# Nanobody mutations against a gamma-glutamylcyclotransferase AIG2-like protein

The target is a gamma-glutamylcyclotransferase AIG2-like domain-containing protein from Actinomycetota.

Target sequence: MEKPPVFVYGTLKQGEKLFHHISHTVKEILPAYIEGTLYDTPFGYPLLVCGNAEDSPRITGTLLIPLDDLYDEMVRIIDVIEGEAGFSKELKEVTLESGSRLGAIVHCYHEPPPYAQPFYGTEWP

Starting nanobody, numbered sequentially: EVQLVESGGGVVQPGGSLRLSCVASRITSGRPLMAWYRQTPGNQRDWLATILEYGGTAYADSVKGRFTVSRDNAKNTVYLQMNSLRPEDTALYYCRDGSNGYWGQGTLVTVSS

Predicted structure:
């Protein structure tokens, strides 16, 4: 996919505290799932450690589909926000409610940092 | 009710610089997300740069390193510093209050020899 959408699972989800930074760029929001492990943090946001289909829980989030002419704006704003919190930008497969899988940008960690806290669930908060 | 007024456009040679300003007609509460776009006739508006409420900045690849967005909250003004201008930067430049949905009227920039 030349312009993959963005998978969000925390404070950038609609109704969460940082969504307003990107809401003007959003065309469509779809439920979606990614393989990985959620952690909480003492900073008021969750942290995803990216996983794979064989060994990882399925985490609930949403797929943000940008307006056609605002794709770069959404992605770059999210890059700025997530980069300040130390997330890596990755391209990972996500699953839609239909069962279809597609590539999406996700900001995640490769392993939990020392401040990561247990989160008992598959959908933050 | 709120108008955004762009200024600072004009004619400049390739390699030159301009600073655009975007002034809100009245003070709104908070520090809105502000963005710059440009448009040529017959084309969609292209996003250039955004300054977030907390001061973080994001740029389109086509202008990163050449353009800088900034703001002076005391003056309700957002700036776009444009350096190393090229003929393909010729366009009508718009600012937008992305938090509240307001647009400016545009200011024309022409880069030609």
């Amino acid at each position: 996919m030349e312009k993959p959408p963005v998978f969000v699972y925390g404070t950038l989800k609609q109704g969460e505290k940082l969504f307003h930074h990107i809401s003007h760029t959003v065309k469509e929001i779809l439920p979606a799932y990614i393989e990985g492990t959620l952690y909480d943090t003492p900073f008021g946001y969750p942290l995803l450690v990216c996983g794979n289909a064989e060994d990882s829980p399925r985490i609930t989030g949403t797929l943000l589909i940008p307006l056609d002419d605002l794709y770069d704006e959404m992605v770059r704003i999210i890059d700025v926000i997530e980069g300040e919190a130390g997330f890596s930008k990755e391209l990972k497969e996500v699953t839609l409610e239909s069962g279809s899988r597609l590539g999406a940008i996700v900001h995640c960690y490769h392993e939990p940092p020392p401040y990561a806290q247990p989160f008992y669930g598959t959908e933050w908060p | 009710e709120v108008q955004l007024v762009e200024s600072g456009g004009g004619v400049v040679q390739p390699g030159g610089s301009l600073r655009l300003s975007c002034v809100a007609s009245r003070i709104t509460s908070g520090r809105p997300l502000m963005a710059w776009y440009r448009q040529t006739p017959g084309n969609q508006r292209d996003w250039l740069a955004t300054i977030l409420e907390y001061g973080g900045t994001a740029y389109a690849d086509s202008v990163k390193g050449r353009f800088t967005v900034s703001r002076d909250n005391a003056k309700n003004t957002v700036y776009l510093q444009m350096n190393s201008l090229r003929p393909e930067d010729t366009a009508l430049y718009y600012c937008r209050d992305g938090s509240n949905g307001y647009w400016g009227q545009g200011t024309l920039v022409t880069v030609s020899s």

All structures and binding outcomes here are computed predictions, not measurements.

## The target's helices opposite CDR2 and CDR3

Q: Round 1 takes the starting nanobody as the template. Its Thr50, in CDR2, hydrogen-bonds to target Glu73 and rests against Ile77. What does Thr50Ile do?

A: It is expected to reduce affinity sharply, and no reliable complex emerges. Isoleucine keeps threonine's branched shape but lacks the hydroxyl, so Glu73 probably loses a partner while being crowded by a larger, nonpolar group.

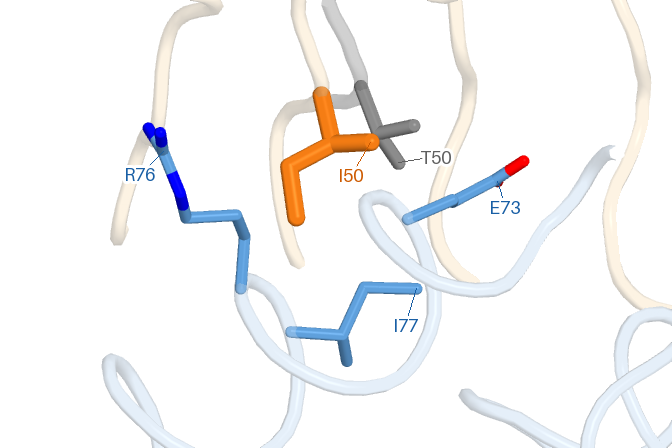
Thr50Ile beside Glu73, Arg76 and Ile77, with the old side chain gray, the new one orange and target residues blue. The close-ups each come from a single predicted structure, whose polar contacts are dashed; some don't hold up in repeat predictions, and the text doesn't count them.

Q: Gly98, in CDR3, only grazes target His24. How does Gly98Tyr fare in round 2?

A: The mutation is predicted to be deleterious. Tyr98 lies against His24 and hydrogen-bonds to Glu73, but binder Leu33 leaves His24, Thr50 loses its bond to Glu73, and Tyr54 loses its bond to Glu84. The ring seems to displace more than it adds.

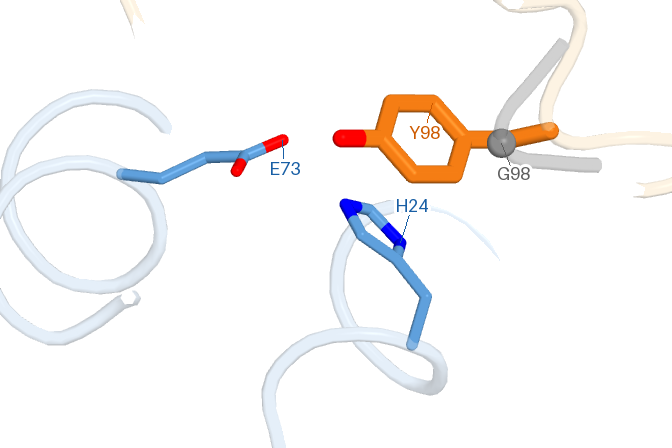
Gly98Tyr with target His24 and Glu73.

Q: Round 3 returns to Thr50, the partner of target Glu73 and Ile77. What follows from Thr50Trp?

A: A large reduction in affinity is expected, with no dependable binding mode. The indole is probably too bulky here, and its NH is unlikely to sit where the hydroxyl did.

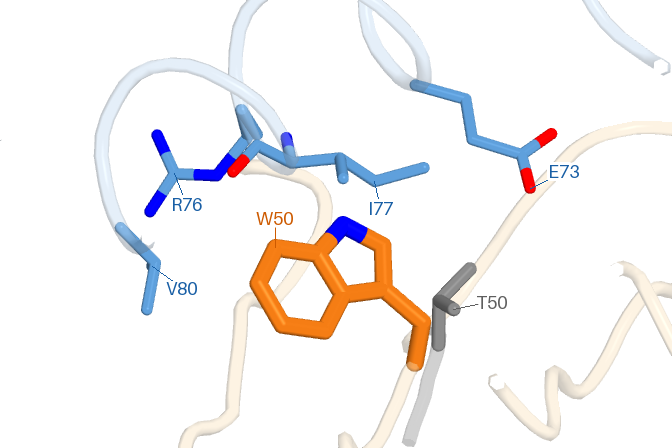
Thr50Trp with target Glu73, Arg76, Ile77 and Val80.

Q: Arg96, in CDR3, leans on target His24. What is the effect of Arg96Tyr in round 4?

A: It is predicted to be strongly deleterious, leaving the nanobody's placement uncertain. A rigid ring may not fit where a flexible chain does, and the positive charge may matter near the target's acidic residues.

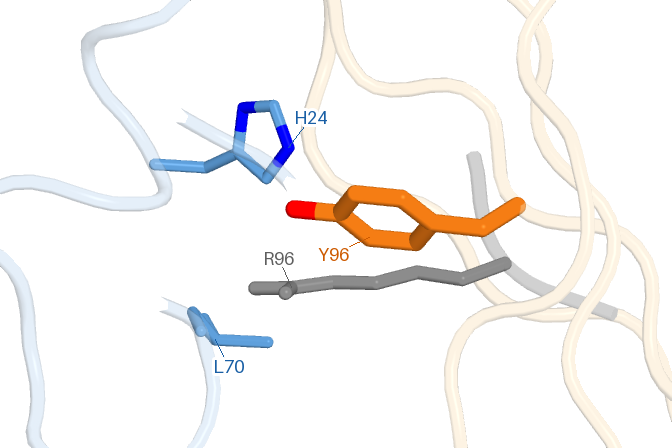
Arg96Tyr with target His24 and Leu70.

Q: Round 5 pairs Leu52Ala with Tyr59Lys in CDR2. Leu52 nestles against target His21, Ile77 and Ile81, while Tyr59 just brushes Arg76. What happens?

A: Together they are expected to reduce affinity greatly, and no convincing complex forms. Alanine could leave a gap over the isoleucines, and lysine could repel Arg76, but the two effects cannot be separated.

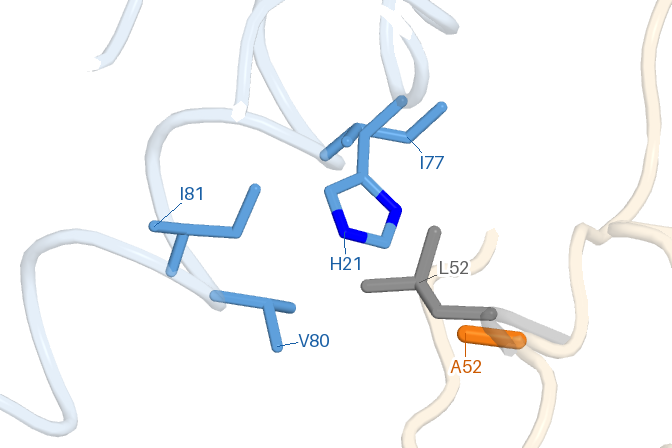
Leu52Ala, laid onto the template's pose, with target His21, Ile77, Val80 and Ile81.

## Around Val80, Glu84 and the histidines

Q: Gly56, in CDR2, makes only glancing contact with target Val80. How does Gly56Ala compare with the template in round 6?

A: It is predicted to be beneficial, and the variant becomes the template. Ala56 lightly touches Val80 and Glu84. Elsewhere, binder Gln44 meets target Asp69, and Ala58 slips off Ile77. These small shifts do not clearly explain the gain, though alanine may steady the loop.

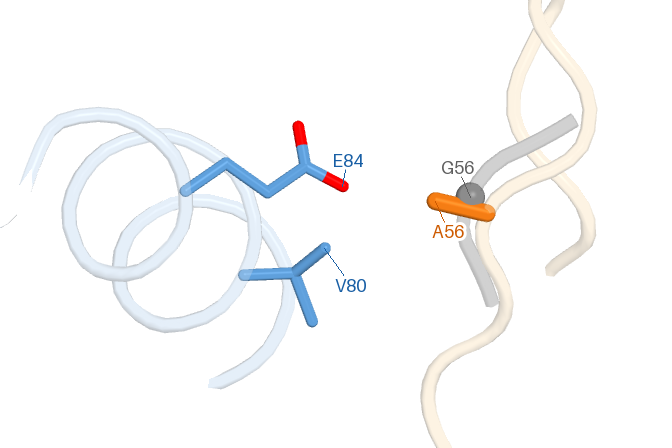
Gly56Ala with target Val80 and Glu84.

Q: Leu33, in CDR1, sits against target His21 and His24, and Gly98 skims His24. What comes of Leu33Ile with Gly98Asn in round 7?

A: The pair is predicted to be neutral and is not kept. Ile33 contacts His20 and His21, while Asn98 rests on His24 and hydrogen-bonds to it and to Glu73. Binder Ala58 regains Ile77, but Thr50 loses its bond to Glu73, Tyr37 leaves Leu70, and Leu52 leaves Ile77. Gains and losses appear to cancel.

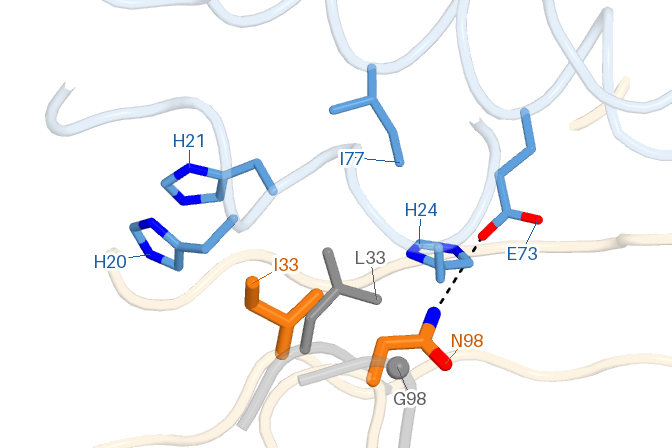
Leu33Ile and Gly98Asn with target His20, His21, His24, Glu73 and Ile77.

Q: Tyr54, in CDR2, lies against target His21 and Glu84 and hydrogen-bonds to the latter. What does Tyr54Phe change in round 8?

A: Affinity is expected to fall steeply. Phe54 contacts Ile81 instead of its former partners, and binder Tyr37 loses touch with Leu70. Since only the hydroxyl is removed, its bond to Glu84 probably holds the ring in place.

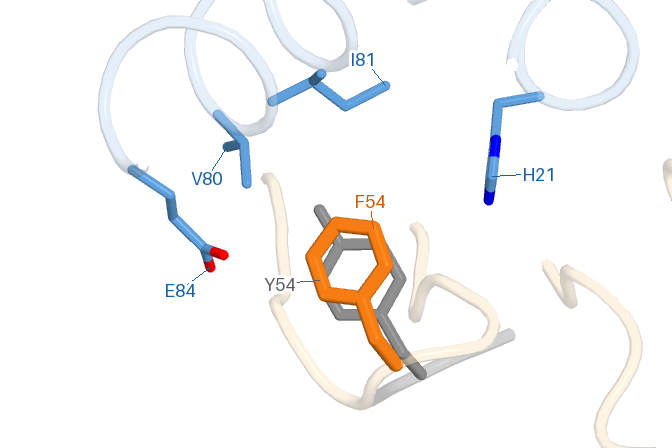
Tyr54Phe with target His21, Val80, Ile81 and Glu84.

Q: Round 9 revisits Gly98 and its faint contact with target His24. What is the outcome of Gly98Ser?

A: Serine is expected to enhance affinity and joins Ala56 in the template. Ser98 settles against His24. Binder Leu52, Glu53 and Ala58 gain packing with Ile81, His20 and Ile77 respectively, while Leu33 gives up His24, Tyr37 its packing on Glu73, and Gln44 its contact with Asp69. Unlike the tyrosine and asparagine variants, this one preserves the Thr50 bond to Glu73, perhaps because serine is too short to compete for it.

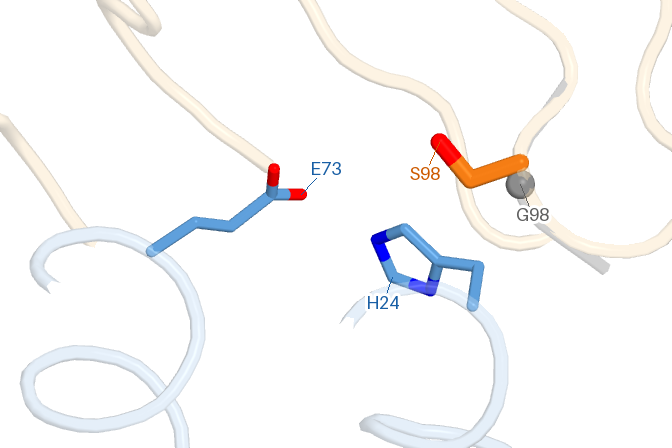
Gly98Ser with target His24 and Glu73.

Q: Leu33 now rests on target His21, and Ser99, in CDR3, has no consistent partner. How do Leu33Val and Ser99Asn perform in round 10?

A: The combination is predicted to be beneficial, and both mutations enter the template. Val33 keeps the His21 contact, Asn99 hydrogen-bonds to the backbone of target His20, and binder Glu53 adds a backbone hydrogen bond with His21. These bonds plausibly secure the histidine patch, although neither mutation is tested alone.

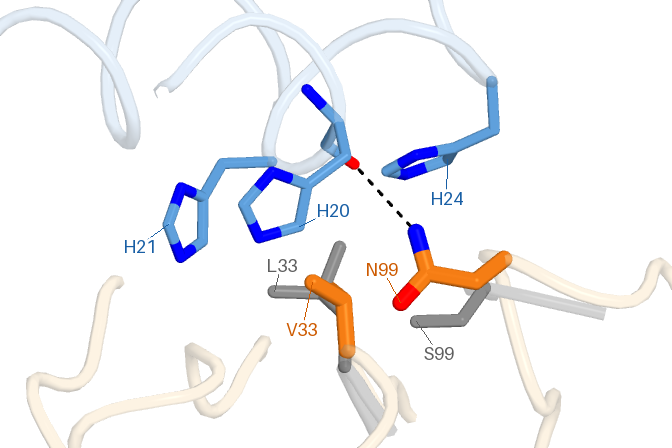
Leu33Val and Ser99Asn with target His20, His21 and His24.

## Around Glu73 and Ile77

Q: In the updated template, Thr50 still bonds to target Glu73 and touches Ile77. What does Thr50Ile do in round 11?

A: Once again it is predicted to be highly deleterious, with no trustworthy docking. The mutations adopted since round 1 apparently do not relieve the need for a small polar group here.

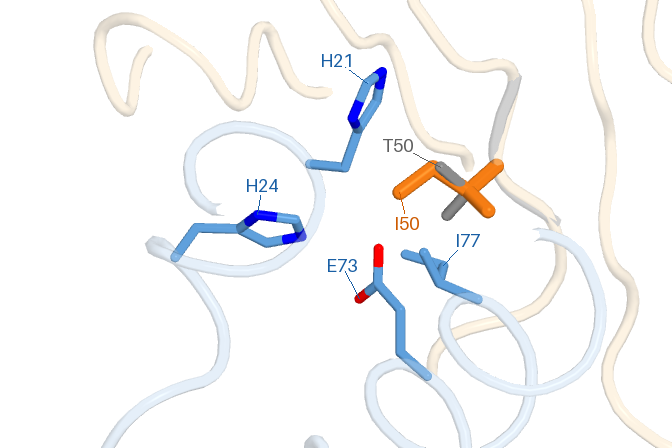
Thr50Ile, laid onto the template's pose, with target His21, His24, Glu73 and Ile77.

Q: Ser98 lies against target His24. What is the result of Ser98Tyr in round 12?

A: The change is expected to reduce affinity severely, and the complex is no longer well defined. Together with round 2, this suggests too little room for a ring near His24 and Glu73.

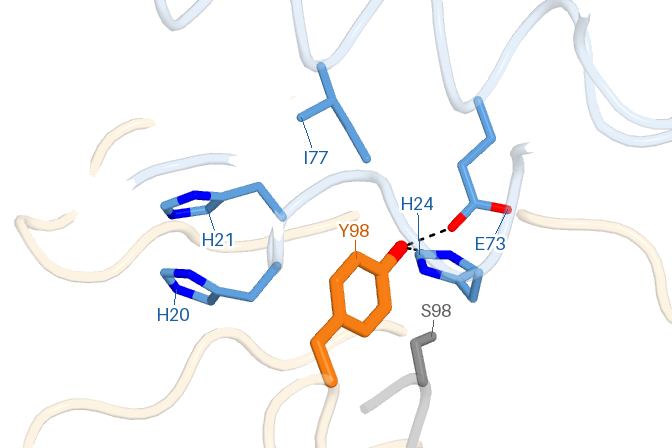
Ser98Tyr with target His20, His21, His24, Glu73 and Ile77.

Q: Round 13 combines Leu52Val and Ala58Glu in CDR2. Leu52 contacts target His21, Ile77 and Ile81, and Ala58 contacts Arg76 and Ile77. How does the pair fare?

A: A strongly deleterious effect is predicted, without a credible binding mode. Valine may fall short of the isoleucines. Glutamate could in principle pair with Arg76, but may instead force a charge against Ile77. Either mutation could be responsible.

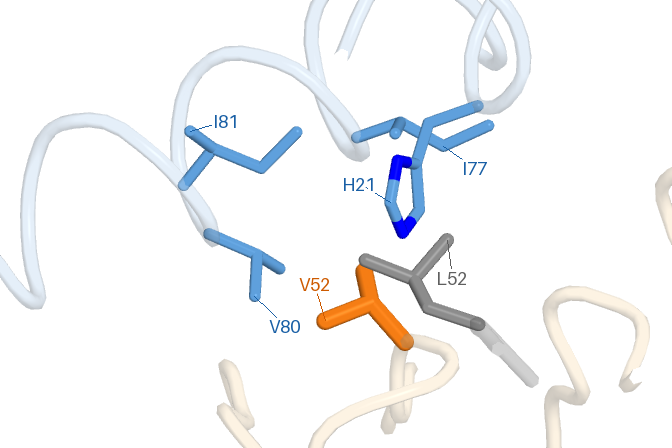
Leu52Val with target His21, Ile77, Val80 and Ile81.

Q: Round 14 puts a positive charge in place of Thr50, next to target Glu73 and Ile77. What does Thr50Arg bring?

A: It is expected to reduce affinity drastically, and no reliable arrangement is found. Despite the prospect of a salt bridge, arginine is probably too long and lies close to target Arg76. Every replacement tried here is larger than threonine, so size may matter as much as the hydroxyl.

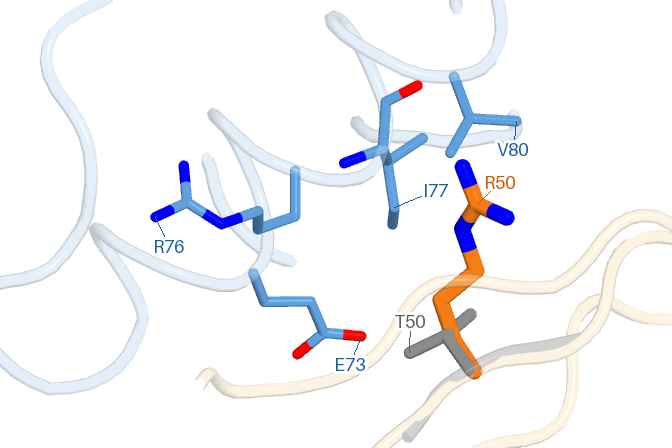
Thr50Arg, laid onto the template's pose, with target Glu73, Arg76, Ile77 and Val80.

Q: Ala35, in CDR1, barely reaches target Glu73, and Arg96 now only brushes His24 and Leu70. What do Ala35Tyr and Arg96Leu do in round 15?

A: They are predicted to be very deleterious, leaving the binding mode unresolved. Tyrosine may crowd Glu73, and leucine removes the same charge lost in round 4. The share of each is unknown.

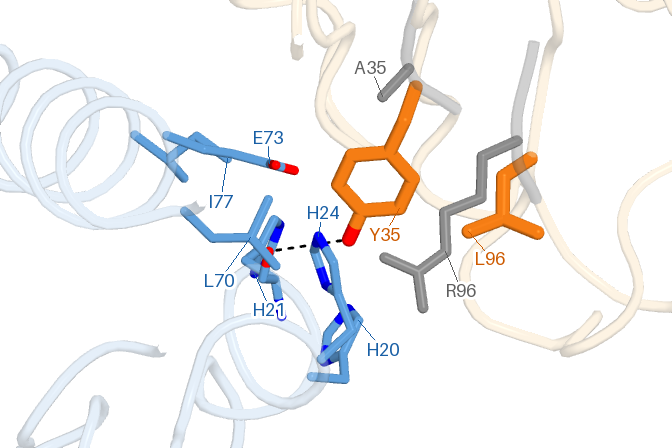
Ala35Tyr and Arg96Leu with target His20, His21, His24, Leu70, Glu73 and Ile77.

## Around His20 and His21

Q: Leu52 spans target His21, Ile77 and Ile81. What is the effect of Leu52Lys in round 16?

A: Much lower affinity is expected, and the nanobody finds no convincing position. Lysine probably brings an unpaired charge onto a largely nonpolar patch. This mutation stands alone, so it shows the sensitivity of position 52 more directly than rounds 5 and 13.

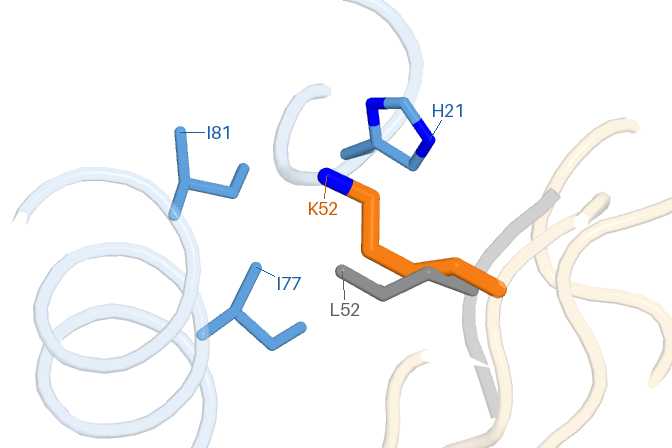
Leu52Lys, laid onto the template's pose, with target His21, Ile77 and Ile81.

Q: Ala56 skims target Val80 and Glu84, and Asn99 bonds to the His20 backbone. How do Ala56Gly and Asn99Asp compare in round 17?

A: The pair is predicted to be deleterious. Gly56 keeps the same light contacts, and Asp99 touches and hydrogen-bonds to His20. Binder Tyr37 trades packing on Leu70 for packing on Glu73, Thr50 loses its Glu73 bond, and Tyr54 leaves His21. Undoing round 6 may loosen CDR2, and aspartate cannot donate a hydrogen bond as asparagine does, so both may contribute.

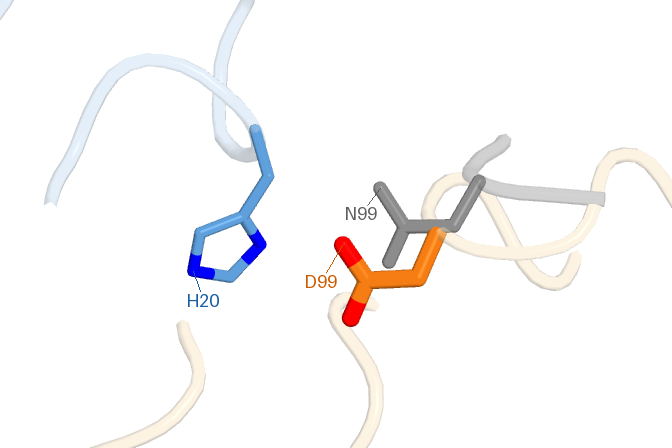
Asn99Asp with target His20.

Q: Glu53, in CDR2, lies against target His20 and His21, with a hydrogen bond to the first and a backbone one to the second. Ala58 touches Arg76 and Ile77. What follows from Glu53Met and Ala58Arg in round 18?

A: They are expected to reduce affinity substantially, with no dependable complex. Methionine removes the carboxylate that suits His20, and arginine may crowd and repel Arg76, but neither effect is isolated.

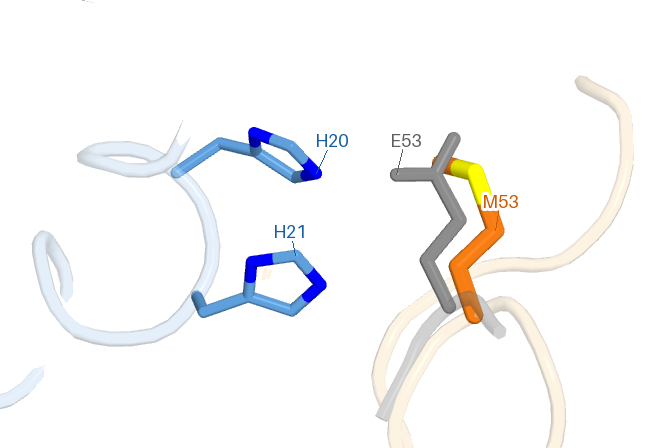
Glu53Met, laid onto the template's pose, with target His20 and His21.

## The whole interface

The best design is the round 10 template, carrying Leu33Val, Gly56Ala, Gly98Ser and Ser99Asn. It is expected to enhance affinity greatly over the starting nanobody, and its interface is modelled with confidence.

Final sequence: EVQLVESGGGVVQPGGSLRLSCVASRITSGRPVMAWYRQTPGNQRDWLATILEYGATAYADSVKGRFTVSRDNAKNTVYLQMNSLRPEDTALYYCRDSNNGYWGQGTLVTVSS

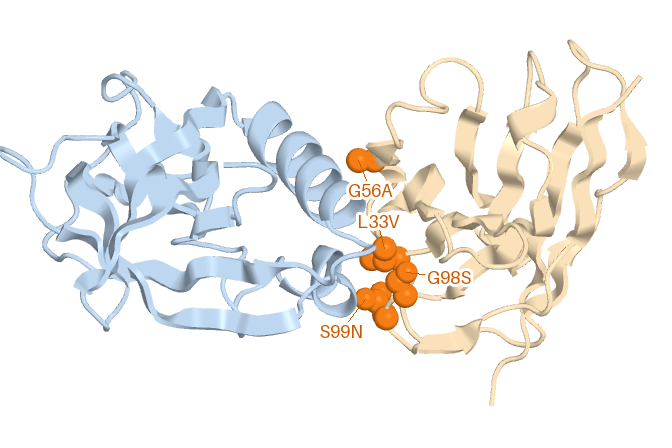
The whole final complex, with the target pale blue, the binder pale orange and side chains that differ from the start as orange spheres.

Against this mostly helical site, the predictions favor keeping the CDR2 core: a small hydroxyl-bearing Thr50 for target Glu73, a nonpolar Leu52 over His21, Ile77 and Ile81, and Tyr54 with its hydroxyl for Glu84. Binder Glu53 at His20 and a compact Ala58 at Arg76 and Ile77 also look worth keeping, though they are changed only in pairs.

The nanobody's framework contributes too. Tyr37 meets target Leu70 and hydrogen-bonds to Glu73, Trp47 covers Asp72, Glu73 and Arg76, and Asp61 forms a salt bridge with Arg76. None of these binder residues is mutated, so their importance rests on modelled contacts alone.

At the edges, the predictions favor modest side chains: alanine at binder position 56, serine at 98 against target His24, and Val33 together with Asn99 at His21 and His20. They disfavor larger residues at 50, tyrosine at 98, lysine at 52, phenylalanine at 54 and, despite its light contacts, replacing Arg96. A new hydrogen bond is not enough when it costs established ones, particularly the bond from Thr50 to target Glu73.